The starting design is an antibody Fv set against a ferredoxin from Burkholderiales. Every structure and outcome here is a computed prediction, untested by experiment.

Target: MYVILTSKPGQFRTEPVEGLRPLESFDYLFFGRCKARFVIAELEAECKVPVIDETPPEVVNHVPTKFLEKFETVALAREALRQLVREGDADVALVRT

Starting design: VH: EVKLHQSGAELVNPGASVKISCKAPGYSLTINFIEWVKQRPGHGLEWIGEIFPLYGYTNYNEKFKDKATFTADTSSNTAYMQLSSLTSDDSAVYYCAKKDLIYWGQGTTVTVSS VL: DIELTQSPSSMYASLGERVTITCKASQDIKKYLNWFQQKPGKSPKTLIYHADKLLDGVPSRFSGSGSGQDYSLIISSLEFEDMGIYYCLQDDTLPYTFGGGTKLELK

Computed backbone of the complex, before any changes:
Amino acid sequence: MYVILTSKPGQFRTEPVEGLRPLESFDYLFFGRCKARFVIAELEAECKVPVIDETPPEVVNHVPTKFLEKFETVALAREALRQLVREGDADVALVRT
Amino acid sequence: EVKLHQSGAELVNPGASVKISCKAPGYSLTINFIEWVKQRPGHGLEWIGEIFPLYGYTNYNEKFKDKATFTADTSSNTAYMQLSSLTSDDSAVYYCAKKDLIYWGQGTTVTVSS
Amino acid sequence: DIELTQSPSSMYASLGERVTITCKASQDIKKYLNWFQQKPGKSPKTLIYHADKLLDGVPSRFSGSGSGQDYSLIISSLEFEDMGIYYCLQDDTLPYTFGGGTKLELK
């Protein structure tokens, strides 16, 4: 199964842990500003994602992967990300990194 | 089509609490922020803060950190804002909005009786 | 917090006039400034994003300009439906902040 990990630069980041194998990463650009980073990862075993608040003090929350949407294929996860680009009337881009 | 739908108007007593809902059918709260905004007549608009429901990450405007509490239920695609210890200064229209404040809910009027 | 100062706070204008509303930020906000309109009893409606980008479905008589700390909303030829209150919003730096608003009324 595959999951999408989300980070919001300047607000919070997610970090990989054992049980989550990162495969593909993307920057979500909104009028040229990076508003999010997405990582498609293979969920090898249920675990907890570290979510780090990027403001001092950097508090870490551990979020169970059971709350993440699961995708049967990388292609399905990638399509879910592509839907974000089709939202609204704004100039948005999803850039593979 | 995604639309934000807020709960109805509230008339409340001073010192009470109120909880406003923001339902977003067809809009995944697992990958998006919900923003909250206050509008008092004659005082313009103030950003209260935001929640990222999947991770429970919240960011409050310092002015509102002791007034507002954000929660969410991702299974029902609903975000909530609770306002506590209400005073007449809390009488306002409250909006939820999608990412970057481009799309707004219809607003919820809160009136604190005197 | 970034302070946004809108000018004027209110104005009267005639149909067909060119209207200019300004928003000055207390620091460089790198064009991360939005304009929106609010009519009585309605939700805000975004017109301009990223200082000068017109959202789809917004009439072409609306335009935005500016950089750094100084931004403007321009209505090239005022229509009756343009009456309402106009706000600027910066989304460069948390907490997000709004201008005080400009009430536009028919003369």

Numbering is sequential along each chain. Binder residues are marked heavy or light, and all others are the target's.

Heavy Phe33, Phe52, Tyr55 and Tyr57 gather around target Phe12 and nearby strand residues, while heavy Ile31 rests on Leu84 in a helix. In CDR-H3, heavy Lys99 hydrogen-bonds to target Tyr28 and heavy Asp100 pairs with Lys35. The light chain meets target Phe30, Phe31, Arg33 and Asp89. This design is the first reference, and each round edits the reference and is compared with it.

Round 1 tries heavy N32H, at a CDR-H1 asparagine with no steady target contact. So here's the deal with the N32H variant: it is predicted to bind about the same. The histidine finds no partner either, which probably explains the tie, although heavy Tyr103 lets go of target Gly88 and Asp89. The reference stands.

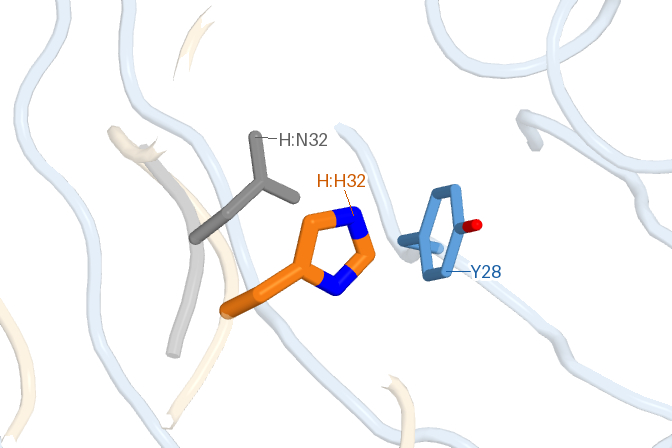
Heavy N32H near target Tyr28, with the old side chain gray, the new one orange and target residues blue. Each close-up shows one of several predicted models, with close polar atoms joined by dashes; the text goes by what most predictions agree on, which may be fewer bonds.

Round 2 makes light L55M in CDR-L2, where the leucine only grazes target Asp89. Relative to the reference, L55M makes the Fv a better predicted binder. The methionine has no steady contact itself. Elsewhere, light Tyr32 gains packing and a hydrogen bond at target Phe30 while some CDR-H3 contacts lapse, so the benefit may be indirect. The edit is kept.

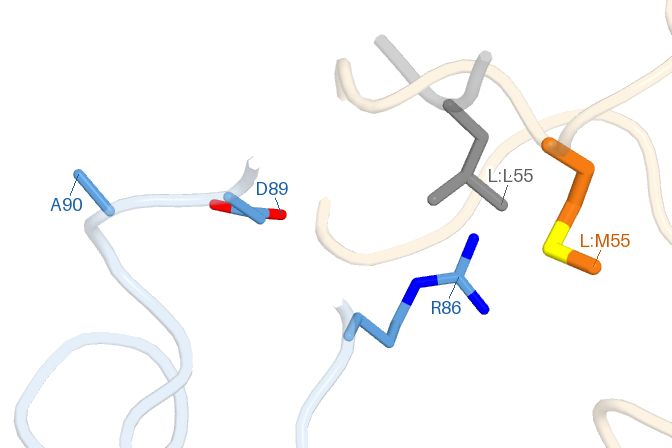
Light L55M beside target Arg86, Asp89 and Ala90.

Round 3 tests heavy Y55F. This CDR-H2 tyrosine lies against target Thr6, Phe12, Thr14, Val51 and Val63 and hydrogen-bonds to the Thr6 backbone. Under Y55F, predicted binding is far worse. The Fv can no longer be placed reliably. Since only a hydroxyl is removed, its hydrogen bond likely anchors the ring in this patch. The tyrosine stays.

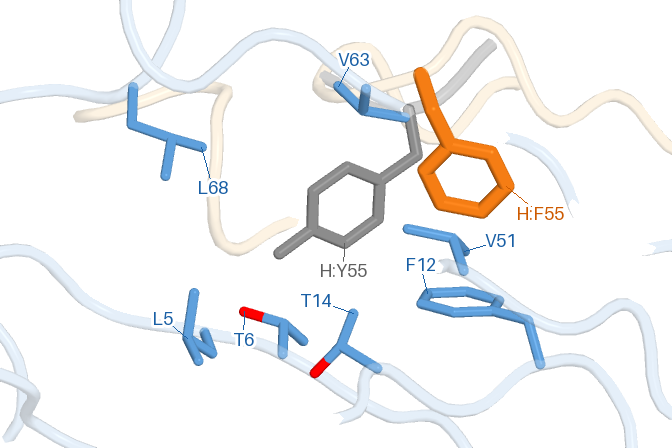
Heavy Y55F among target Thr6, Phe12, Thr14, Val51 and Val63.

Round 4 brings heavy F52L, replacing a ring that sits against target Thr6, Lys8 and Phe12. The modelled interaction suffers greatly. No trustworthy arrangement of the complex emerges, but a smaller, branched leucine plausibly cannot cover this surface as a flat ring does. The edit is dropped.

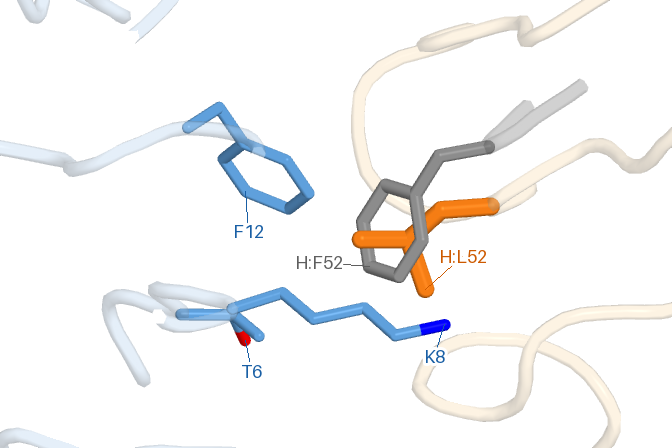
Heavy F52L with target Thr6, Lys8 and Phe12.

Round 5 tries heavy Y27R in CDR-H1, where the tyrosine leans on target Glu69. The variant's predicted engagement with the target fades. Arginine forms a salt bridge with Glu69, touches Ala80 and hydrogen-bonds to Gln83, but heavy Glu50 loses its bond to target Gln11. The new contacts may come at the expense of the fit elsewhere. The reference holds.

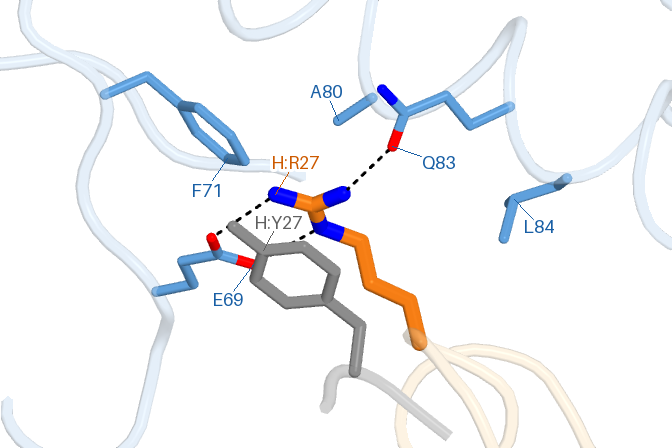
Heavy Y27R near target Glu69, Ala80 and Gln83.

Round 6 makes light Y32R. This CDR-L1 tyrosine contacts target Phe30 and Arg33 and hydrogen-bonds to the Phe30 backbone. One would expect the variant to bind more weakly than the reference. The arginine gives up those contacts and lands near Arg33 and Lys35, where like charges probably repel. It is not kept.

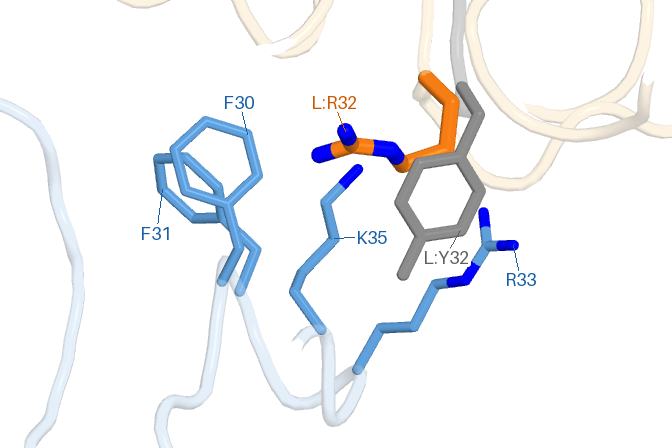
Light Y32R with target Phe30, Phe31, Arg33 and Lys35.

Round 7 tests heavy F33M, at a CDR-H1 ring touching target Lys8, Gln11 and Phe12. Here's the deal with this variant: it is predicted to bind better. Methionine retains only the Lys8 contact, and heavy Tyr57 loses its bond to the Gln11 backbone. The contacts do not explain the gain, though a flexible chain may settle more easily here. F33M joins the reference.

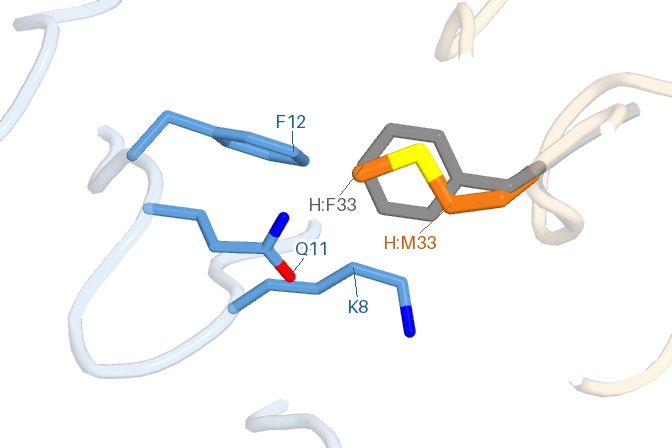
Heavy F33M beside target Lys8, Gln11 and Phe12.

Round 8 edits the same position with heavy M33D, replacing the methionine that rests on target Lys8. Relative to the reference, M33D makes a far poorer predicted binder. Aspartate forms a salt bridge with Lys8, yet heavy Glu50 parts from Gln11 and heavy Leu54 from Phe67. Stripping water from a carboxylate may cost more than the ion pair repays. Methionine stays.

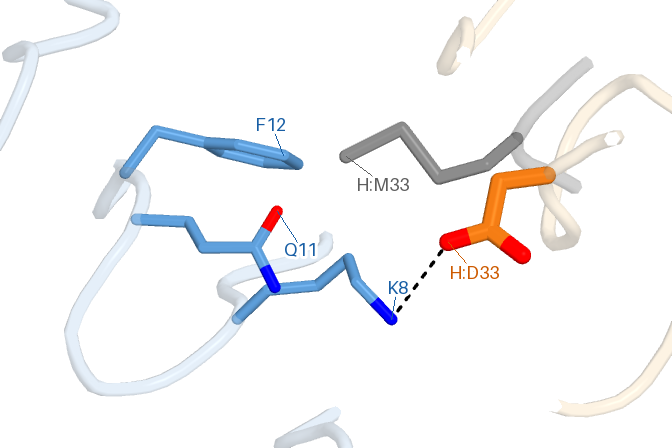
Heavy M33D beside target Lys8, Gln11 and Phe12.

Round 9 tries light D91Q in CDR-L3, where the aspartate just brushes target Arg33. Under D91Q, computed binding is far worse. Glutamine brushes Arg33 too, so local contacts offer no explanation. The heavy chain gains contacts with Glu69 and Ile4 but heavy Glu50 loses Gln11, hinting that the aspartate helps position the binding loops. The edit is discarded.

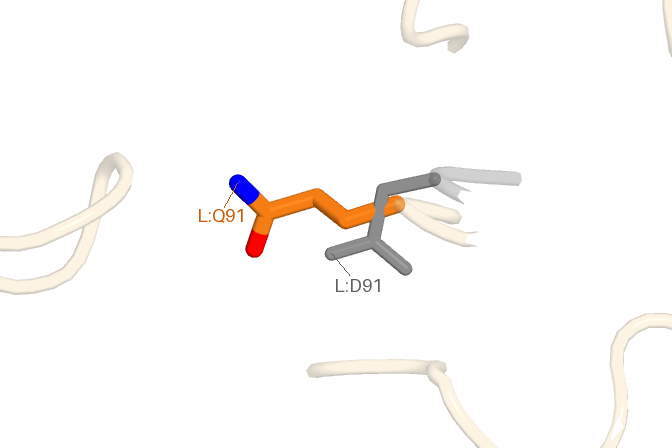
Light D91Q, with no target residue close enough to draw.

Round 10 pairs heavy I31V with heavy Y55I. The isoleucine touches target Leu84, and the tyrosine fills the patch around Thr6 and Phe12. The modelled interaction suffers badly. Heavy Val31 reaches Phe38 as well as Leu84. Heavy Ile55 keeps Phe12, Val51 and Val63 but loses Thr6, Thr14 and the hydrogen bonds. Round 3 makes the missing tyrosine the likelier cause, though the edits are not separated here. Neither is kept.

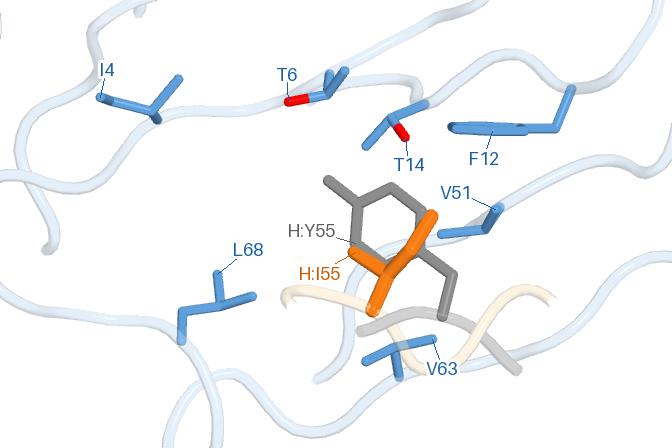
Heavy Y55I among target Thr6, Phe12, Thr14, Val51 and Val63.

Round 11 combines light Y32P and light H50Q. The tyrosine lies against target Phe30 and Arg33, and the CDR-L2 histidine against Phe31. Predicted engagement fades. Proline scarcely reaches Arg33, the glutamine turns to hydrogen-bond with it, and light Asp92 loses its salt bridge to that arginine. Lost ring packing or a loop stiffened by proline could be responsible. The reference is unchanged.

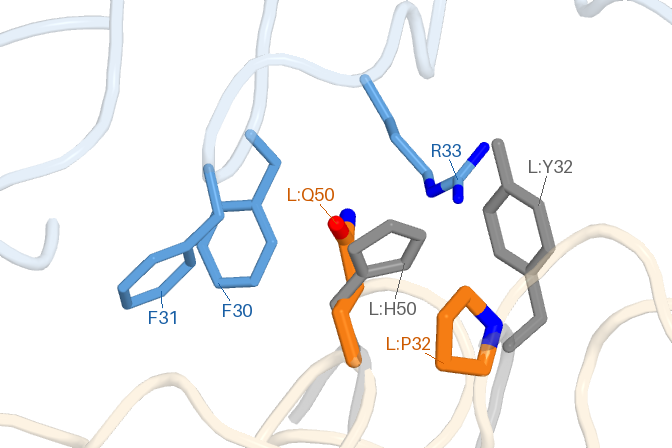
Light H50Q and Y32P near target Phe30, Phe31 and Arg33, with the old binder laid onto the new pose.

Round 12 pairs heavy I31L with heavy L54Q. The isoleucine touches target Leu84, and the CDR-H2 leucine touches Phe67 and Leu68. One would expect this variant to bind far more tightly than the reference. Heavy Leu31 spans Ile4, Phe38 and Leu84, while heavy Gln54 hydrogen-bonds to Thr6 and the Ile4 backbone. Heavy Tyr27, Asn32 and Lys98 also close on target Glu87, although some light-chain contacts lapse. Fuller hydrophobic packing and polar bonds to the strand may both help, and the edits are carried forward together.

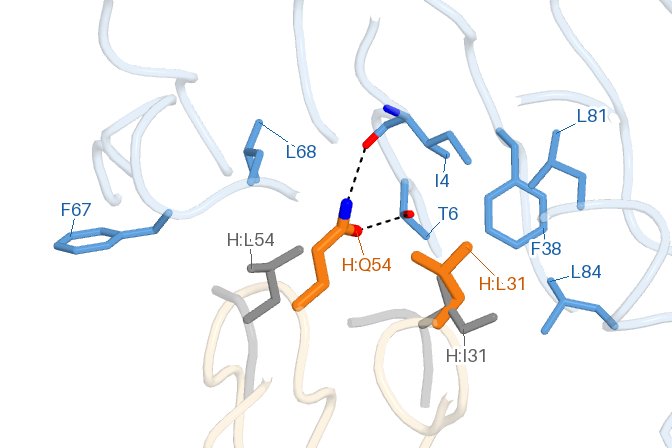
Heavy I31L and L54Q with target Ile4, Thr6, Phe38, Phe67, Leu68 and Leu84.

Round 13 tries heavy N32M with light K53R. The asparagine now hydrogen-bonds to target Glu87, and the CDR-L2 lysine lies along Phe31. The deal with this pair is that it is predicted to bind worse. Methionine meets Leu84, and arginine keeps Phe31 while adding a salt bridge to target Asp91. However, heavy positions 27, 32 and 98 all lose Glu87, which may outweigh those gains. Both edits are dropped.

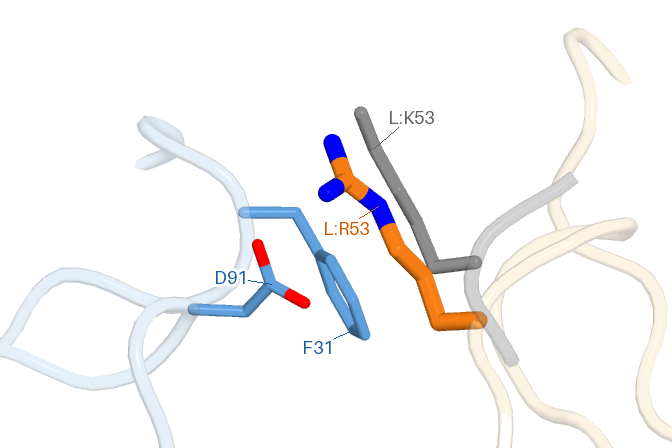
Light K53R beside target Phe31 and Asp91.

Round 14 makes light Y32Q and light D92Y. The tyrosine rests on target Arg33, which the CDR-L3 aspartate only skims. Relative to the reference, the pair makes an equivalent predicted binder. Glutamine lies against Arg33 and hydrogen-bonds to it, plausibly standing in for the ring, while light Tyr92 finds no lasting partner. The reference stands.

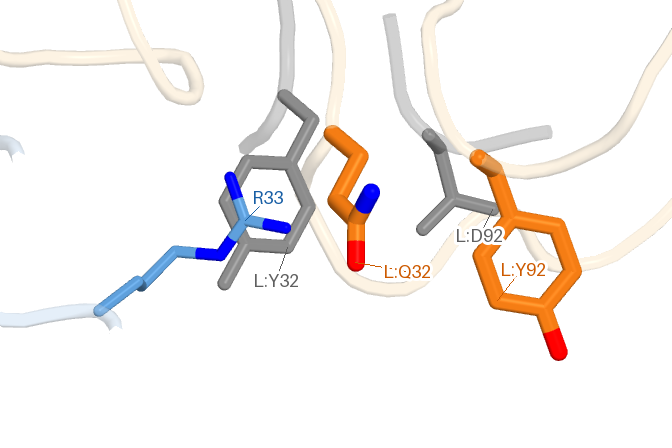
Light Y32Q and D92Y near target Arg33.

Round 15 combines light Y32M and light D56T, at residues touching target Arg33 and Asp89 respectively. Under these edits, computed binding is essentially unaffected. Methionine only grazes Arg33, and threonine keeps the Asp89 contact from CDR-L2. Neither original side chain seems essential in this reference, which stays as it is.

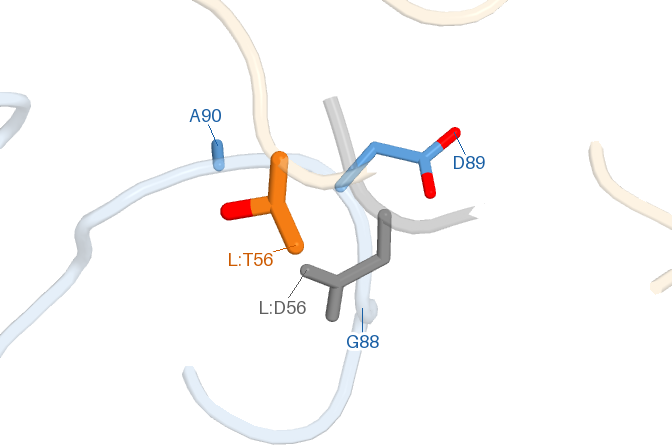
Light D56T beside target Gly88, Asp89 and Ala90.

Round 16 tests heavy L31I with heavy Y103R. The leucine contacts target Ile4, Phe38 and Leu84, while the CDR-H3 tyrosine covers Gly88 and hydrogen-bonds to the Asp89 backbone. The modelled interaction suffers severely. Isoleucine trades Ile4 for Leu81, and arginine bonds to the Glu87 backbone instead. Heavy Asn32, Gln54 and Lys99 lose hydrogen bonds, suggesting a wider shift that either edit could cause. Neither is kept.

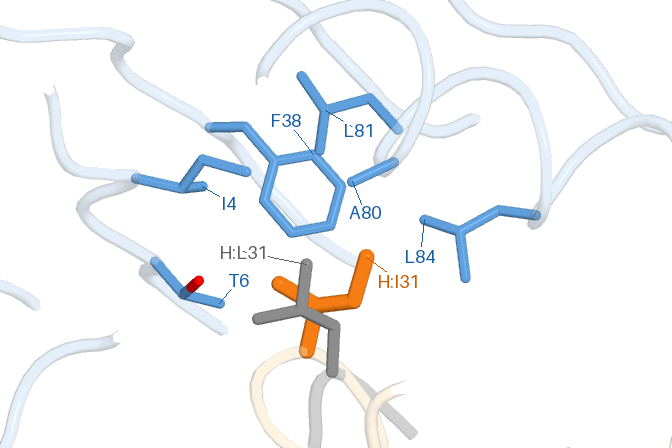
Heavy L31I among target Ile4, Phe38, Leu81 and Leu84.

Round 17 pairs light Y32L with light Y96F. The first tyrosine leans on target Arg33, and the second, in CDR-L3, hardly reaches Lys35. Predicted engagement remains steady. Leucine skims Arg33 and phenylalanine has no steady contact, so the original contacts probably contribute little. The reference holds.

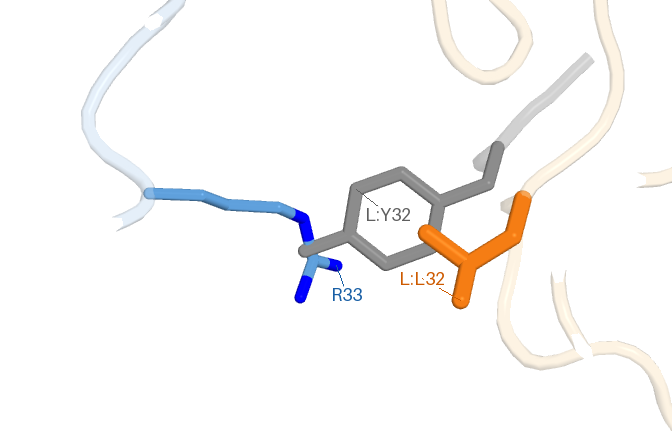
Light Y32L near target Arg33.

Round 18 tries light K53F, where the lysine lies along target Phe31. One would expect the variant to bind about as tightly as the reference. Phenylalanine keeps that contact, suggesting that nonpolar surface matters more here than charge. The edit is not adopted.

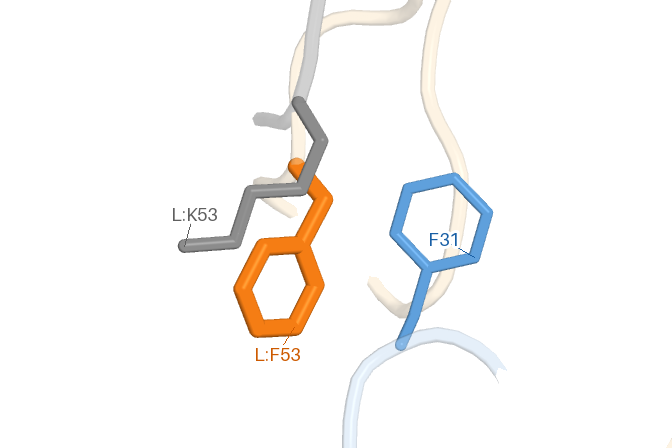
Light K53F beside target Phe31.

The best design is therefore the reference from round 12, carrying light L55M and heavy I31L, F33M and L54Q. It is predicted to bind far better than the start, and its interface is modelled with confidence.

Final design: VH: EVKLHQSGAELVNPGASVKISCKAPGYSLTLNMIEWVKQRPGHGLEWIGEIFPQYGYTNYNEKFKDKATFTADTSSNTAYMQLSSLTSDDSAVYYCAKKDLIYWGQGTTVTVSS VL: DIELTQSPSSMYASLGERVTITCKASQDIKKYLNWFQQKPGKSPKTLIYHADKLMDGVPSRFSGSGSGQDYSLIISSLEFEDMGIYYCLQDDTLPYTFGGGTKLELK

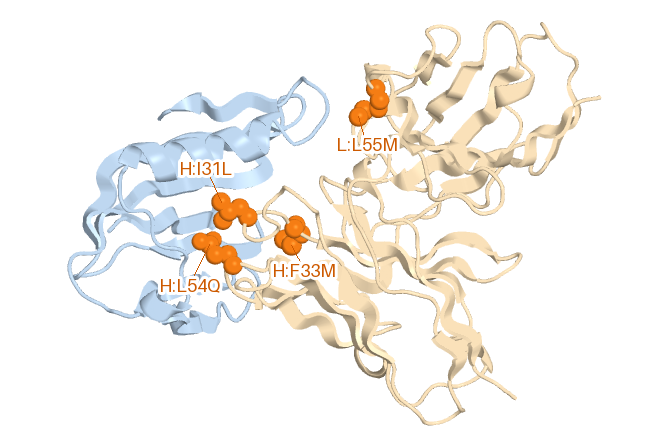
The whole final complex, with the target pale blue, the binder pale orange and side chains that differ from the start as orange spheres.

The predictions favor a binder anchored by its heavy chain on the strands around target Thr6 and Phe12, with an aromatic ring at heavy 52 and tyrosine, hydroxyl included, at heavy 55. Heavy 33 does best with methionine against Lys8. Heavy Leu31, reaching Ile4, Phe38 and Leu84, is favored together with heavy Gln54 bonding to the strand. Heavy Asn32 and Tyr103, which hold the loop from target Glu87 to Asp89, also look worth keeping, though that evidence comes from paired edits.

The light chain is more forgiving. Methionine is favored at light 55, light 53 accepts phenylalanine, and in the best design light 32 tolerates glutamine, methionine or leucine alongside other edits. Light Asp91 is best retained despite its slight contact. The predictions argue against a positive charge facing target Arg33 and Lys35, aspartate at heavy 33, and edits that part heavy Glu50 from target Gln11. A new salt bridge is not enough by itself when the surrounding contacts give way.